Student: The target is an adenine methyltransferase from Hyphomicrobiales, with the sequence: MSVEWVTPKAYINMARQVMGGIDLDPASSDFAQINVQAERYYTPDDDGLGNPRFGRVWLSPPNGRGSFAAFTDRLVEEYLSGRVLEAIALVPNNTDTAWYHRLFRVPNMRVCLKTGRIRFETRDRKPGTPAQGQSFFYLGPNVDRFKEVFSPIGNVWGAA

The starting minibinder is: MTPAERLEEVFNRLAEAAREVNRVGGTSGEANRILKAIFKANWLVEKLKQRVERLERRASGWHR

Predicted starting complex, target first:
Amino acid sequence: MSVEWVTPKAYINMARQVMGGIDLDPASSDFAQINVQAERYYTPDDDGLGNPRFGRVWLSPPNGRGSFAAFTDRLVEEYLSGRVLEAIALVPNNTDTAWYHRLFRVPNMRVCLKTGRIRFETRDRKPGTPAQGQSFFYLGPNVDRFKEVFSPIGNVWGAA
Amino acid sequence: MTPAERLEEVFNRLAEAAREVNRVGGTSGEANRILKAIFKANWLVEKLKQRVERLERRASGWHR
């Protein structure tokens, strides 16, 4: 019965400005793709964790038991293997969890949002406001471009 | 090398080519078109590799 929350198009456009395109959205739906428009996407019906990772990835993991750990672990693994060229992930600020710190095992940039919580879109046109703050993580070589594009919405920091 | 292993090497070489295109062309329109093509190929290679792995398991008599 939960209403699906999708990332507003404005943030997807920012991700495109950084990466030049989005090849894969591995944790998606037909509804989310109205905004994301990745070249390929996986849904729960597609066994999203079992399918290949590649290219320039947009990741917004679903809420759910162990979901953040599963999707972020896979993203880091495939970035280290070189199969994922670069990625932008939008995740909650669960800074005291193992999965959150897994993202720090690779060079990354991130933005701490200064303008409040992200107002996710829903089918009902009512915004979904998450209970926790969110951060965008960038895994990739274009760190100056990430800073340029994302600095208007928060403080960008990281180890290049 | 097995056929599946050969396809994994193809995937890796395409990924390496994509890194070089990204390094030289950045976010240019030409680089983006090349990257899209490479990653479409990578997805197809992975799907073919998965099919070949299934056939190799059947030919070898592996338990499932």
């Amino acid at each position: 019965m939960s209403v699906e929350w999708v990332t507003p198009k404005a943030y997807i456009n920012m991700a495109r400005q950084v990466m030049g395109g989005i090849d894969l959205d591995p944790a998606s739906s037909d509804f989310a793709q109205i905004n994301v428009q990745a070249e390929r996407y996986y849904t729960p019906d597609d066994d999203g964790l079992g399918n290949p990772r590649f290219g320039r990835v947009w990741l917004s993991p679903p809420n759910g038991r162990g979901s953040f750990a599963a999707f972020t672990d896979r993203l880091v693994e495939e970035y280290l293997s070189g199969r994922v060229l670069e990625a932008i992930a939008l995740v909650p600020n669960n800074t005291d969890t193992a999965w959150y710190h897994r993202l720090f095992r690779v060079p990354n940039m991130r933005v701490c949002l200064k303008t409040g919580r992200i107002r996710f879109e829903t089918r009902d046109r009512k915004p979904g406001t998450p209970a926790q703050g969110q951060s965008f993580f960038y895994l990739g070589p274009n760190v100056d471009r990430f800073k340029e594009v994302f600095s208007p919405i928060g403080n960008v920091w990281g180890a290049a | 090398m097995t056929p599946a292993e050969r396809l994994e090497e193809v995937f890796n070489r395409l990924a390496e080519a994509a890194r070089e295109v990204n390094r030289v062309g950045g976010t240019s329109g030409e680089a983006n078109r090349i990257l899209k093509a490479i990653f479409k190929a990578n997805w197809l290679v992975e799907k073919l590799k998965q099919r070949v792995e299934r056939l190799e398991r059947r030919a070898s008599g592996w338990h499932r």

Tutor: Every structure and binding effect here is computed rather than measured.

Student: The first candidate has R19N and E46L. Binder R19 hydrogen-bonds to the target's G82 backbone and rests on L85, while binder E46 touches target P52 and forms a salt bridge with R83. What happens to binding?

Tutor: Predicted binding decreases sharply, so the starting design stays the parent. The new residues still touch L85 and P52, and binder A18 reaches L85, but the hydrogen bond and salt bridge vanish. Either replacement could be responsible.

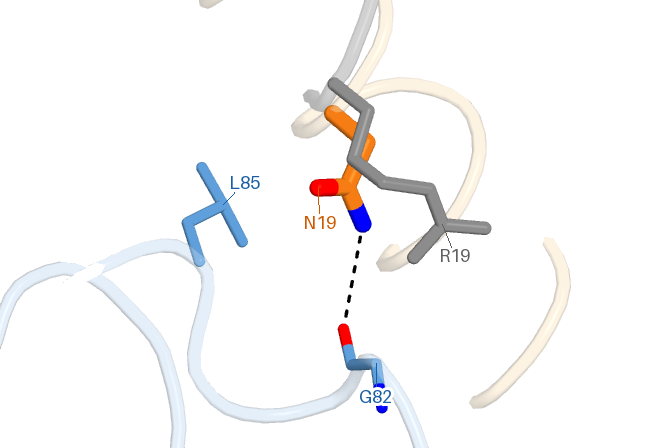
R19N beside target G82 and L85, with the old side chain gray, the new one orange and target residues blue. The close-ups each come from a single predicted structure, whose polar contacts are dashed; some don't hold up in repeat predictions, and the text doesn't count them.

Student: Take R19L alone, at that same contact with target G82 and L85. Tighter, looser or the same?

Tutor: Much looser, by prediction. Leucine keeps the L85 contact, but its side chain cannot hydrogen-bond to G82. Being hydrophobic is apparently not enough here.

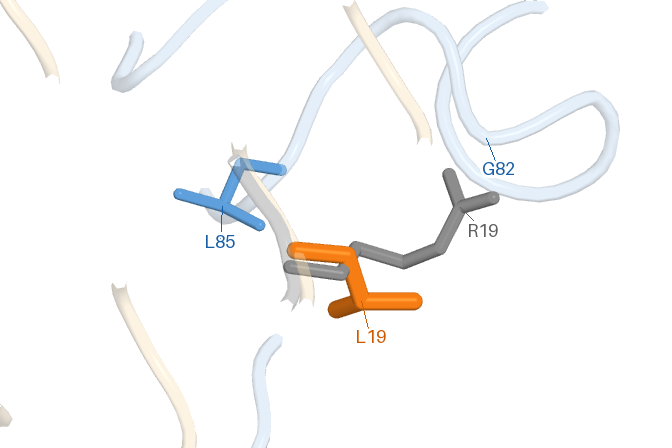
R19L beside target G82 and L85.

Student: Binder N12 only grazes target R83, and binder N22 leans on target L85. Does binding get worse or better with N12D and N22R?

Tutor: Better, in the model, and this becomes the parent. D12 forms a salt bridge with R83. R22 keeps L85, pairs with target E86 and hydrogen-bonds to the target's V18 backbone, while binder F11 gains target P52. Complementary charges plausibly help, though neither replacement is isolated.

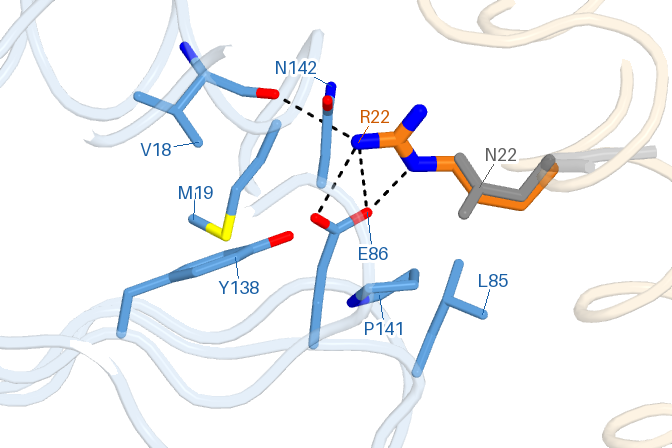
N22R among target residues including V18, M19, L85 and E86.

Student: Suppose A15S is introduced, where the alanine just brushes target G82 and R83. What happens?

Tutor: Predicted binding increases, and S15 is carried forward. Serine's contacts are just as faint. Binder R22 gains target M19, while binder E8 loses its bridge to R83 and binder F11 leaves target P52. These shifts don't explain the gain.

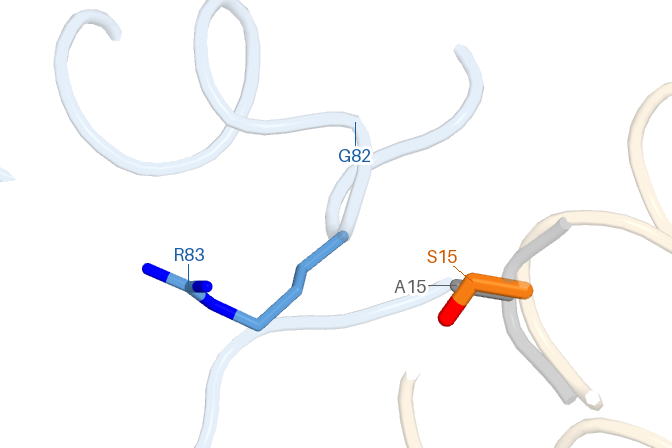
A15S near target G82 and R83.

Student: Binder N32 hydrogen-bonds to target R56, and binder K36 lies against target E39 in a salt bridge. Your verdict on N32E with K36Y?

Tutor: Far looser is the prediction. The binder cannot be placed reliably, so its new contacts are unknown. Removing a positive charge and adding a negative one near acidic E39 may be the trouble.

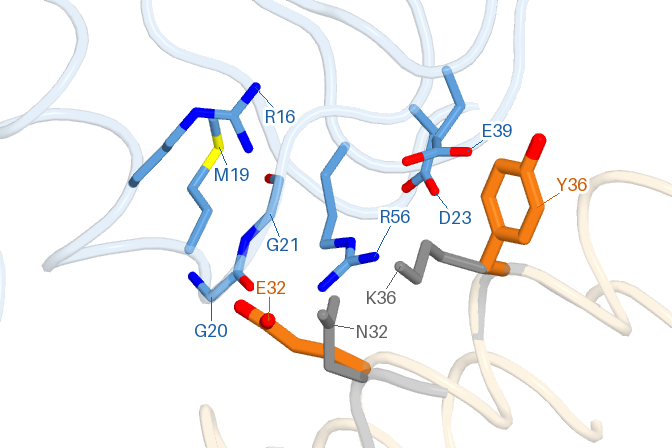
K36Y and N32E laid onto the parent's pose, near target G20, D23, E39 and R56.

Student: Binder F11 rests on target R83, and T27, in the binder's loop, on target G20. Worse or better with F11Y and T27I?

Tutor: Much worse, as computed. Both new residues keep those partners, so the contacts leave the drop unexplained.

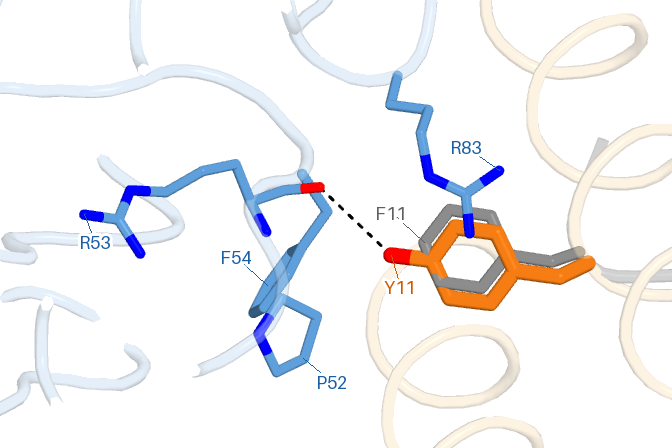
F11Y beside target P52, R53, F54 and R83.

Student: What happens if T27D alone replaces that threonine against target G20?

Tutor: Predicted binding stays put, and so does the parent. D27 trades G20 for a hydrogen bond to target N142. Elsewhere, contacts come and go: binder E8 regains target R83, for instance, while binder W43 leaves target P52. The changes may cancel.

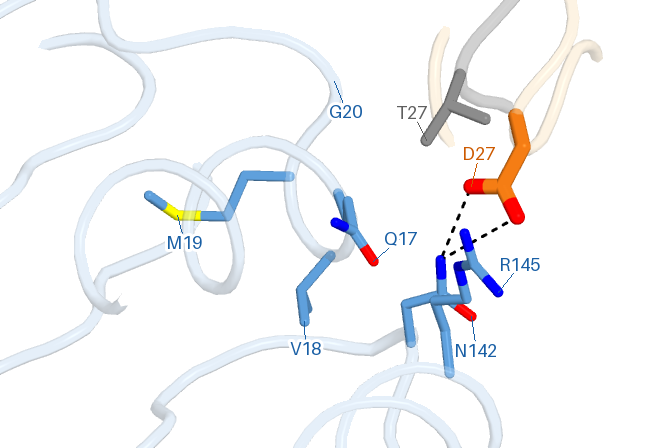
T27D among target residues including G20, N142 and R145.

Student: K36R changes the lysine paired with target E39. Tighter, looser or the same?

Tutor: About the same in the model, so K36 stays. Arginine preserves the packing and salt bridge, and binder E8 picks up target R83. Either positive side chain seems to serve.

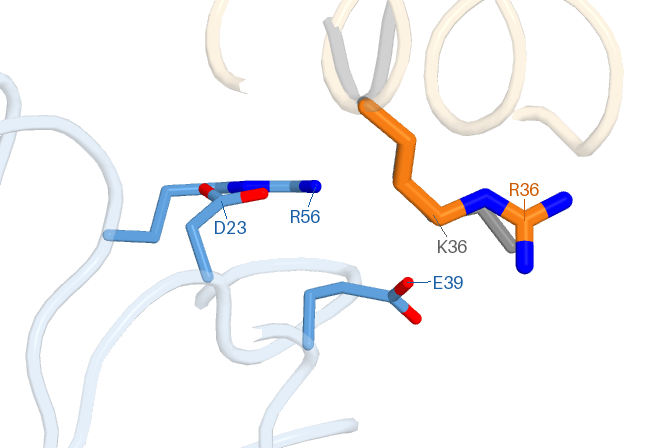
K36R with target D23, E39 and R56.

Student: In this parent, E46 touches only target P52, and V52 has no lasting target contact. Worse or better with E46D and V52A?

Tutor: Better, by prediction, and both enter the parent. D46 still touches P52, and binder A52 remains without a steady partner. Binder E8, F11 and N42 gain contacts with target R83, P52 and F54, respectively. Smaller side chains may let the helices settle differently, but the credit can't be divided.

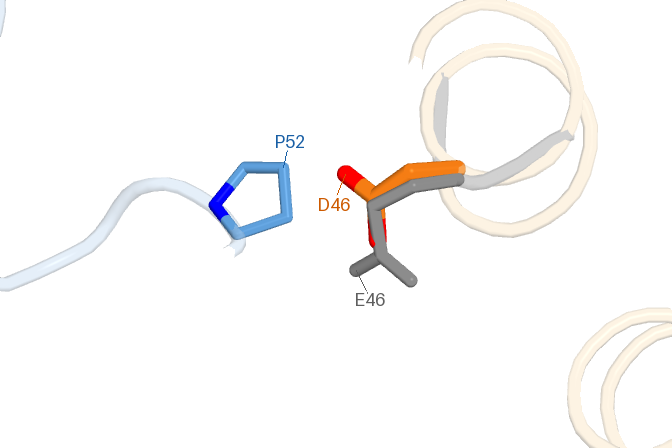
E46D beside target P52.

Student: Suppose D12N restores asparagine where aspartate bridges to target R83. What happens?

Tutor: Modelled binding holds steady, and the parent keeps D12. N12 hydrogen-bonds to R83 instead, suggesting that a neutral polar partner suffices.

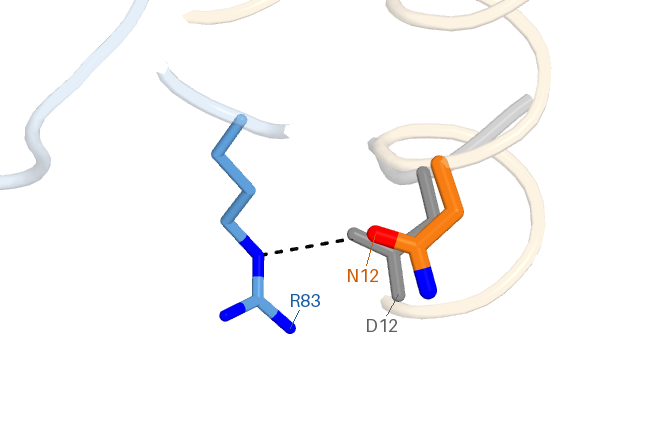
D12N beside target R83.

Student: Binder R22 bonds to the target's V18 backbone, touches M19 and L85, and pairs with E86. What is the verdict on R22K?

Tutor: The same predicted binding, roughly, so R22 stays. Lysine keeps L85 and E86 and moves the hydrogen bond to the M19 backbone, apparently doing much the same job.

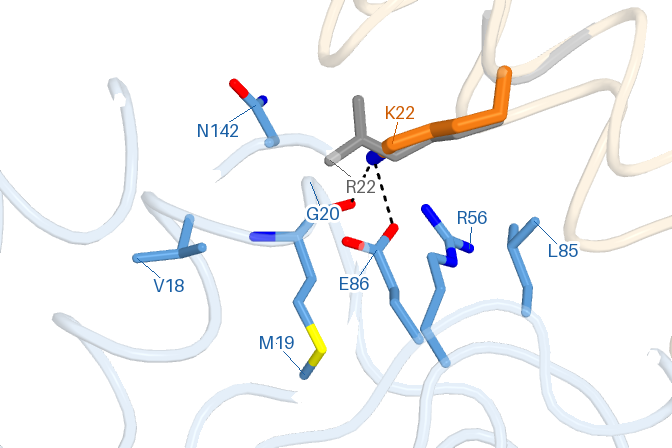
R22K among target residues including V18, M19, L85 and E86.

Student: Binder F39 nestles against target D23, F54, G55 and L85. Is F39Y worse or better?

Tutor: Most likely neither, the model says, and it isn't adopted. Tyrosine keeps all but L85, while binder R22 and N42 lose target M19 and F54. The shared aromatic ring probably supplies the main packing.

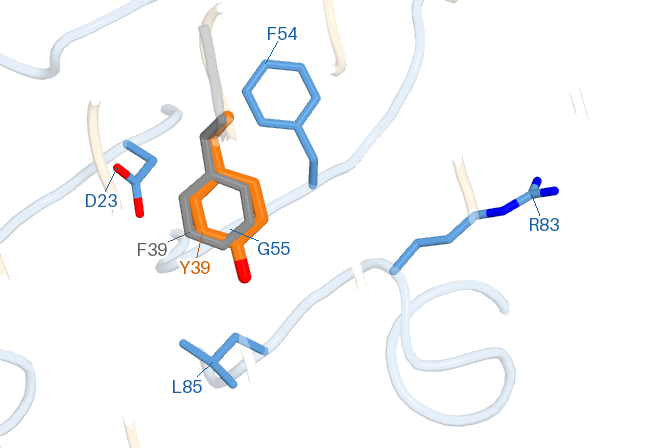
F39Y with target D23, F54, G55, R83 and L85.

Student: Binder R19 still holds target G82 and L85, and binder D46 touches target P52. What happens with R19N and D46V?

Tutor: Predicted binding falls steeply. Yet N19 keeps both the backbone hydrogen bond and L85, V46 keeps P52, and binder N32 gains target G20. The contacts don't account for this, although that hydrogen bond evidently guarantees little.

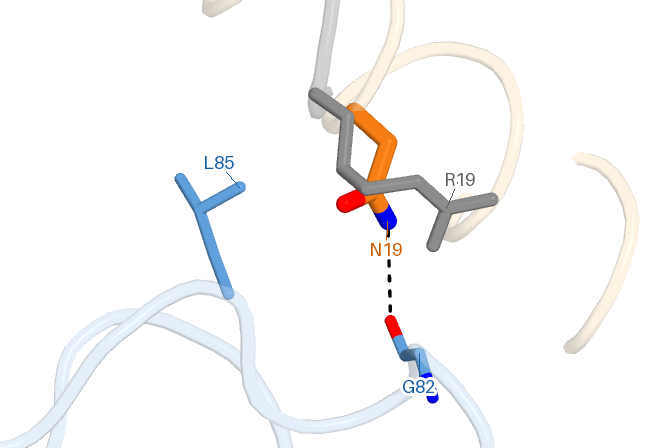
R19N near target G82 and L85.

Student: R19D changes the same arginine at target G82 and L85, and L35F changes a leucine lying on target R56. Together, tighter, looser or the same?

Tutor: Far looser, as modelled. D19 loses G82 and hardly reaches L85, while F35 stays on R56. Binder R22 trades target V18 and M19 for P141, and binder N42 leaves target F54. A short acid probably suits L85 and a backbone carbonyl poorly, but L35F may contribute.

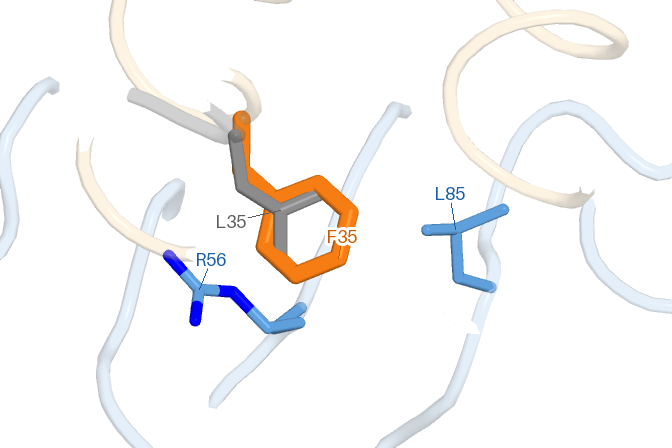
L35F beside target R56 and L85.

Student: Is binding worse or better with T27D and K36R combined, at the contacts with target G20 and E39?

Tutor: Neither, by prediction, so the parent stands. D27 bonds to target N142 and R36 bridges to E39. Binder N32 gains a bond to the G20 backbone as binder R22 loses target M19. These replacements seem as tolerable together as apart.

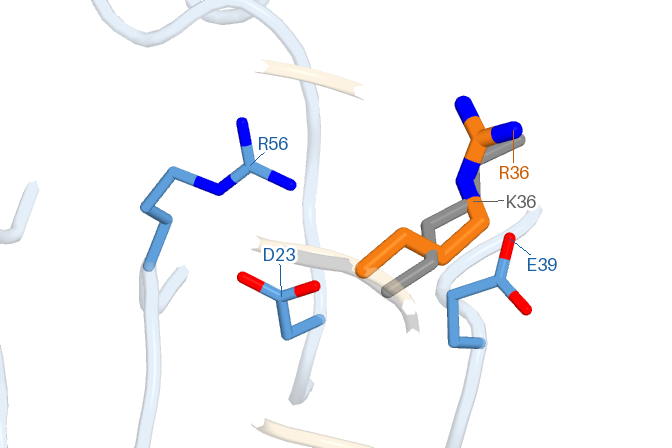
K36R near target D23, E39 and R56.

Student: Suppose R22S accompanies K36R. Binder R22 engages target V18, M19, L85 and E86, and binder K36 pairs with target E39. What happens?

Tutor: Computed binding hardly moves, and the parent is unchanged. R36 keeps E39, but S22 retains only L85. Since K36R alone is neutral in an earlier parent, the extra contacts of R22 look dispensable here.

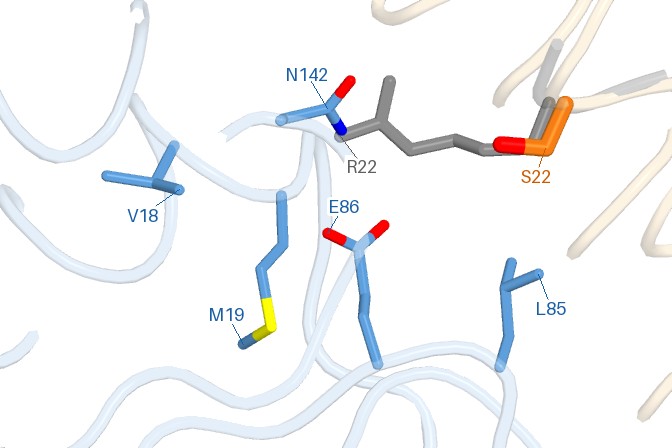
R22S with target V18, M19, L85, E86 and N142.

Student: And your verdict on R19F, replacing the arginine against target G82 and L85?

Tutor: About the same in the prediction, so R19 remains. Phenylalanine loses the hydrogen bond and keeps L85, just as leucine does with a far poorer outcome. Perhaps what matters is a large side chain ending in a flat group, which arginine and phenylalanine share.

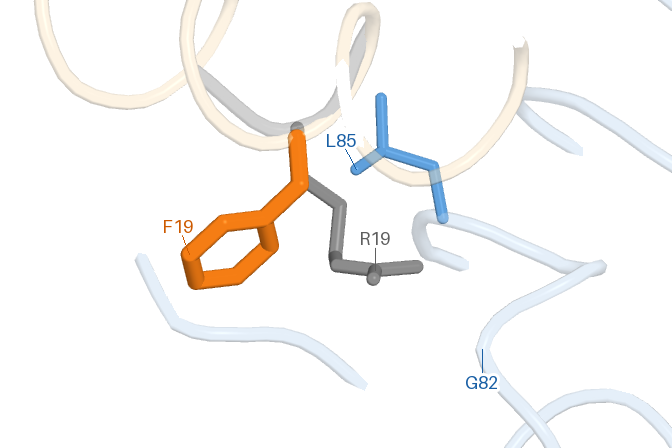
R19F beside target G82 and L85.

Student: Binder S15 skims target G82 and R83, and binder D46 meets target P52. Worse or better with the reversions S15A and D46E?

Tutor: Worse, the model says. The restored residues make the same contacts, though binder N42 loses target F54. That agrees with the earlier gains, without showing which reversion matters or why.

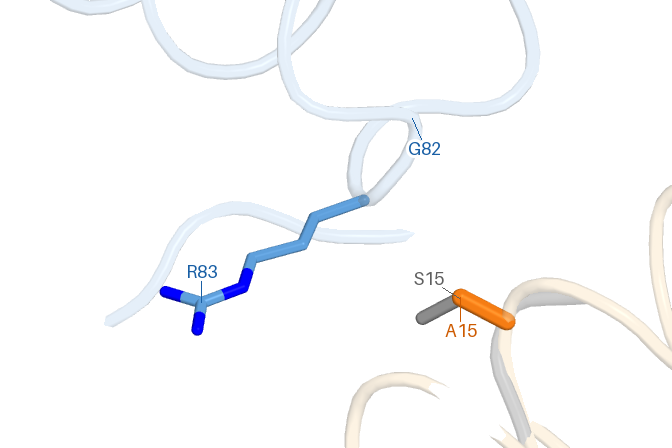
S15A near target G82 and R83.

Student: Binder E8 forms a salt bridge with target R83, and binder A18 lightly brushes target L85. What happens with E8N and A18S?

Tutor: Predicted binding decreases greatly, with no trustworthy placement from which to read contacts. Losing the charge might hurt, or both replacements might weaken the binder's first helix. An earlier parent manages without the E8 bridge, so its loss is a doubtful explanation alone.

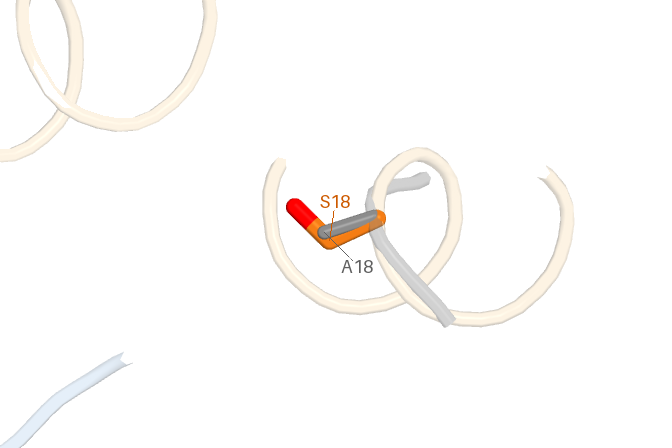
A18S laid onto the parent's pose, with no target residue close enough to draw.

Student: Which design comes out best overall?

Tutor: The one carrying N12D, A15S, N22R, E46D and V52A, predicted to bind far better than the start, with a confidently modelled interface. Its sequence is: MTPAERLEEVFDRLSEAAREVRRVGGTSGEANRILKAIFKANWLVDKLKQRAERLERRASGWHR

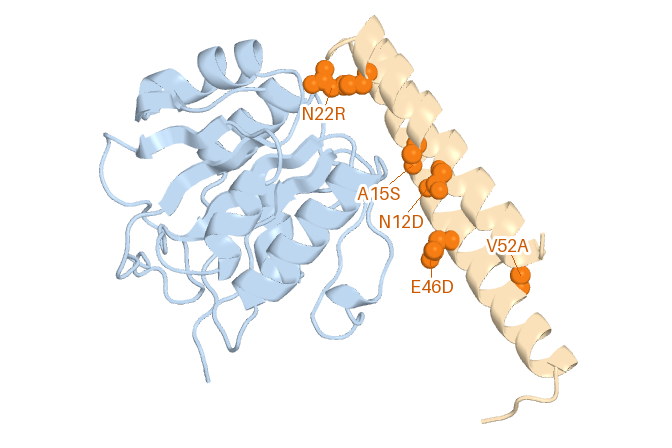
The whole final complex, with the target pale blue, the binder pale orange and side chains that differ from the start as orange spheres.

Student: So what does this target want from a binder?

Tutor: On the binder's first helix, the predictions favor surrounding target R83 with acidic E8, aromatic F11 and aspartate or asparagine at 12. They prefer serine at 15, and arginine or phenylalanine at 19 against target L85. Arginine or lysine at 22 reaches target E86, though serine is tolerated. Loop position 27 accepts threonine or aspartate.

On the second helix, they favor a positive residue at 36 for target E39 and accept either phenylalanine or tyrosine at 39 against target D23, F54 and G55. Aspartate at 46, beside target P52, is favored together with alanine at binder position 52. Binder N32 and L35 meet target R56, and binder N42 and W43 meet target F54, though no candidate tests them singly.

The predictions argue most directly against leucine at 19. They also disfavor R19N with E46L or D46V, R19D with L35F, N32E with K36Y, F11Y with T27I, and E8N with A18S, where the warning belongs to each pair as a whole.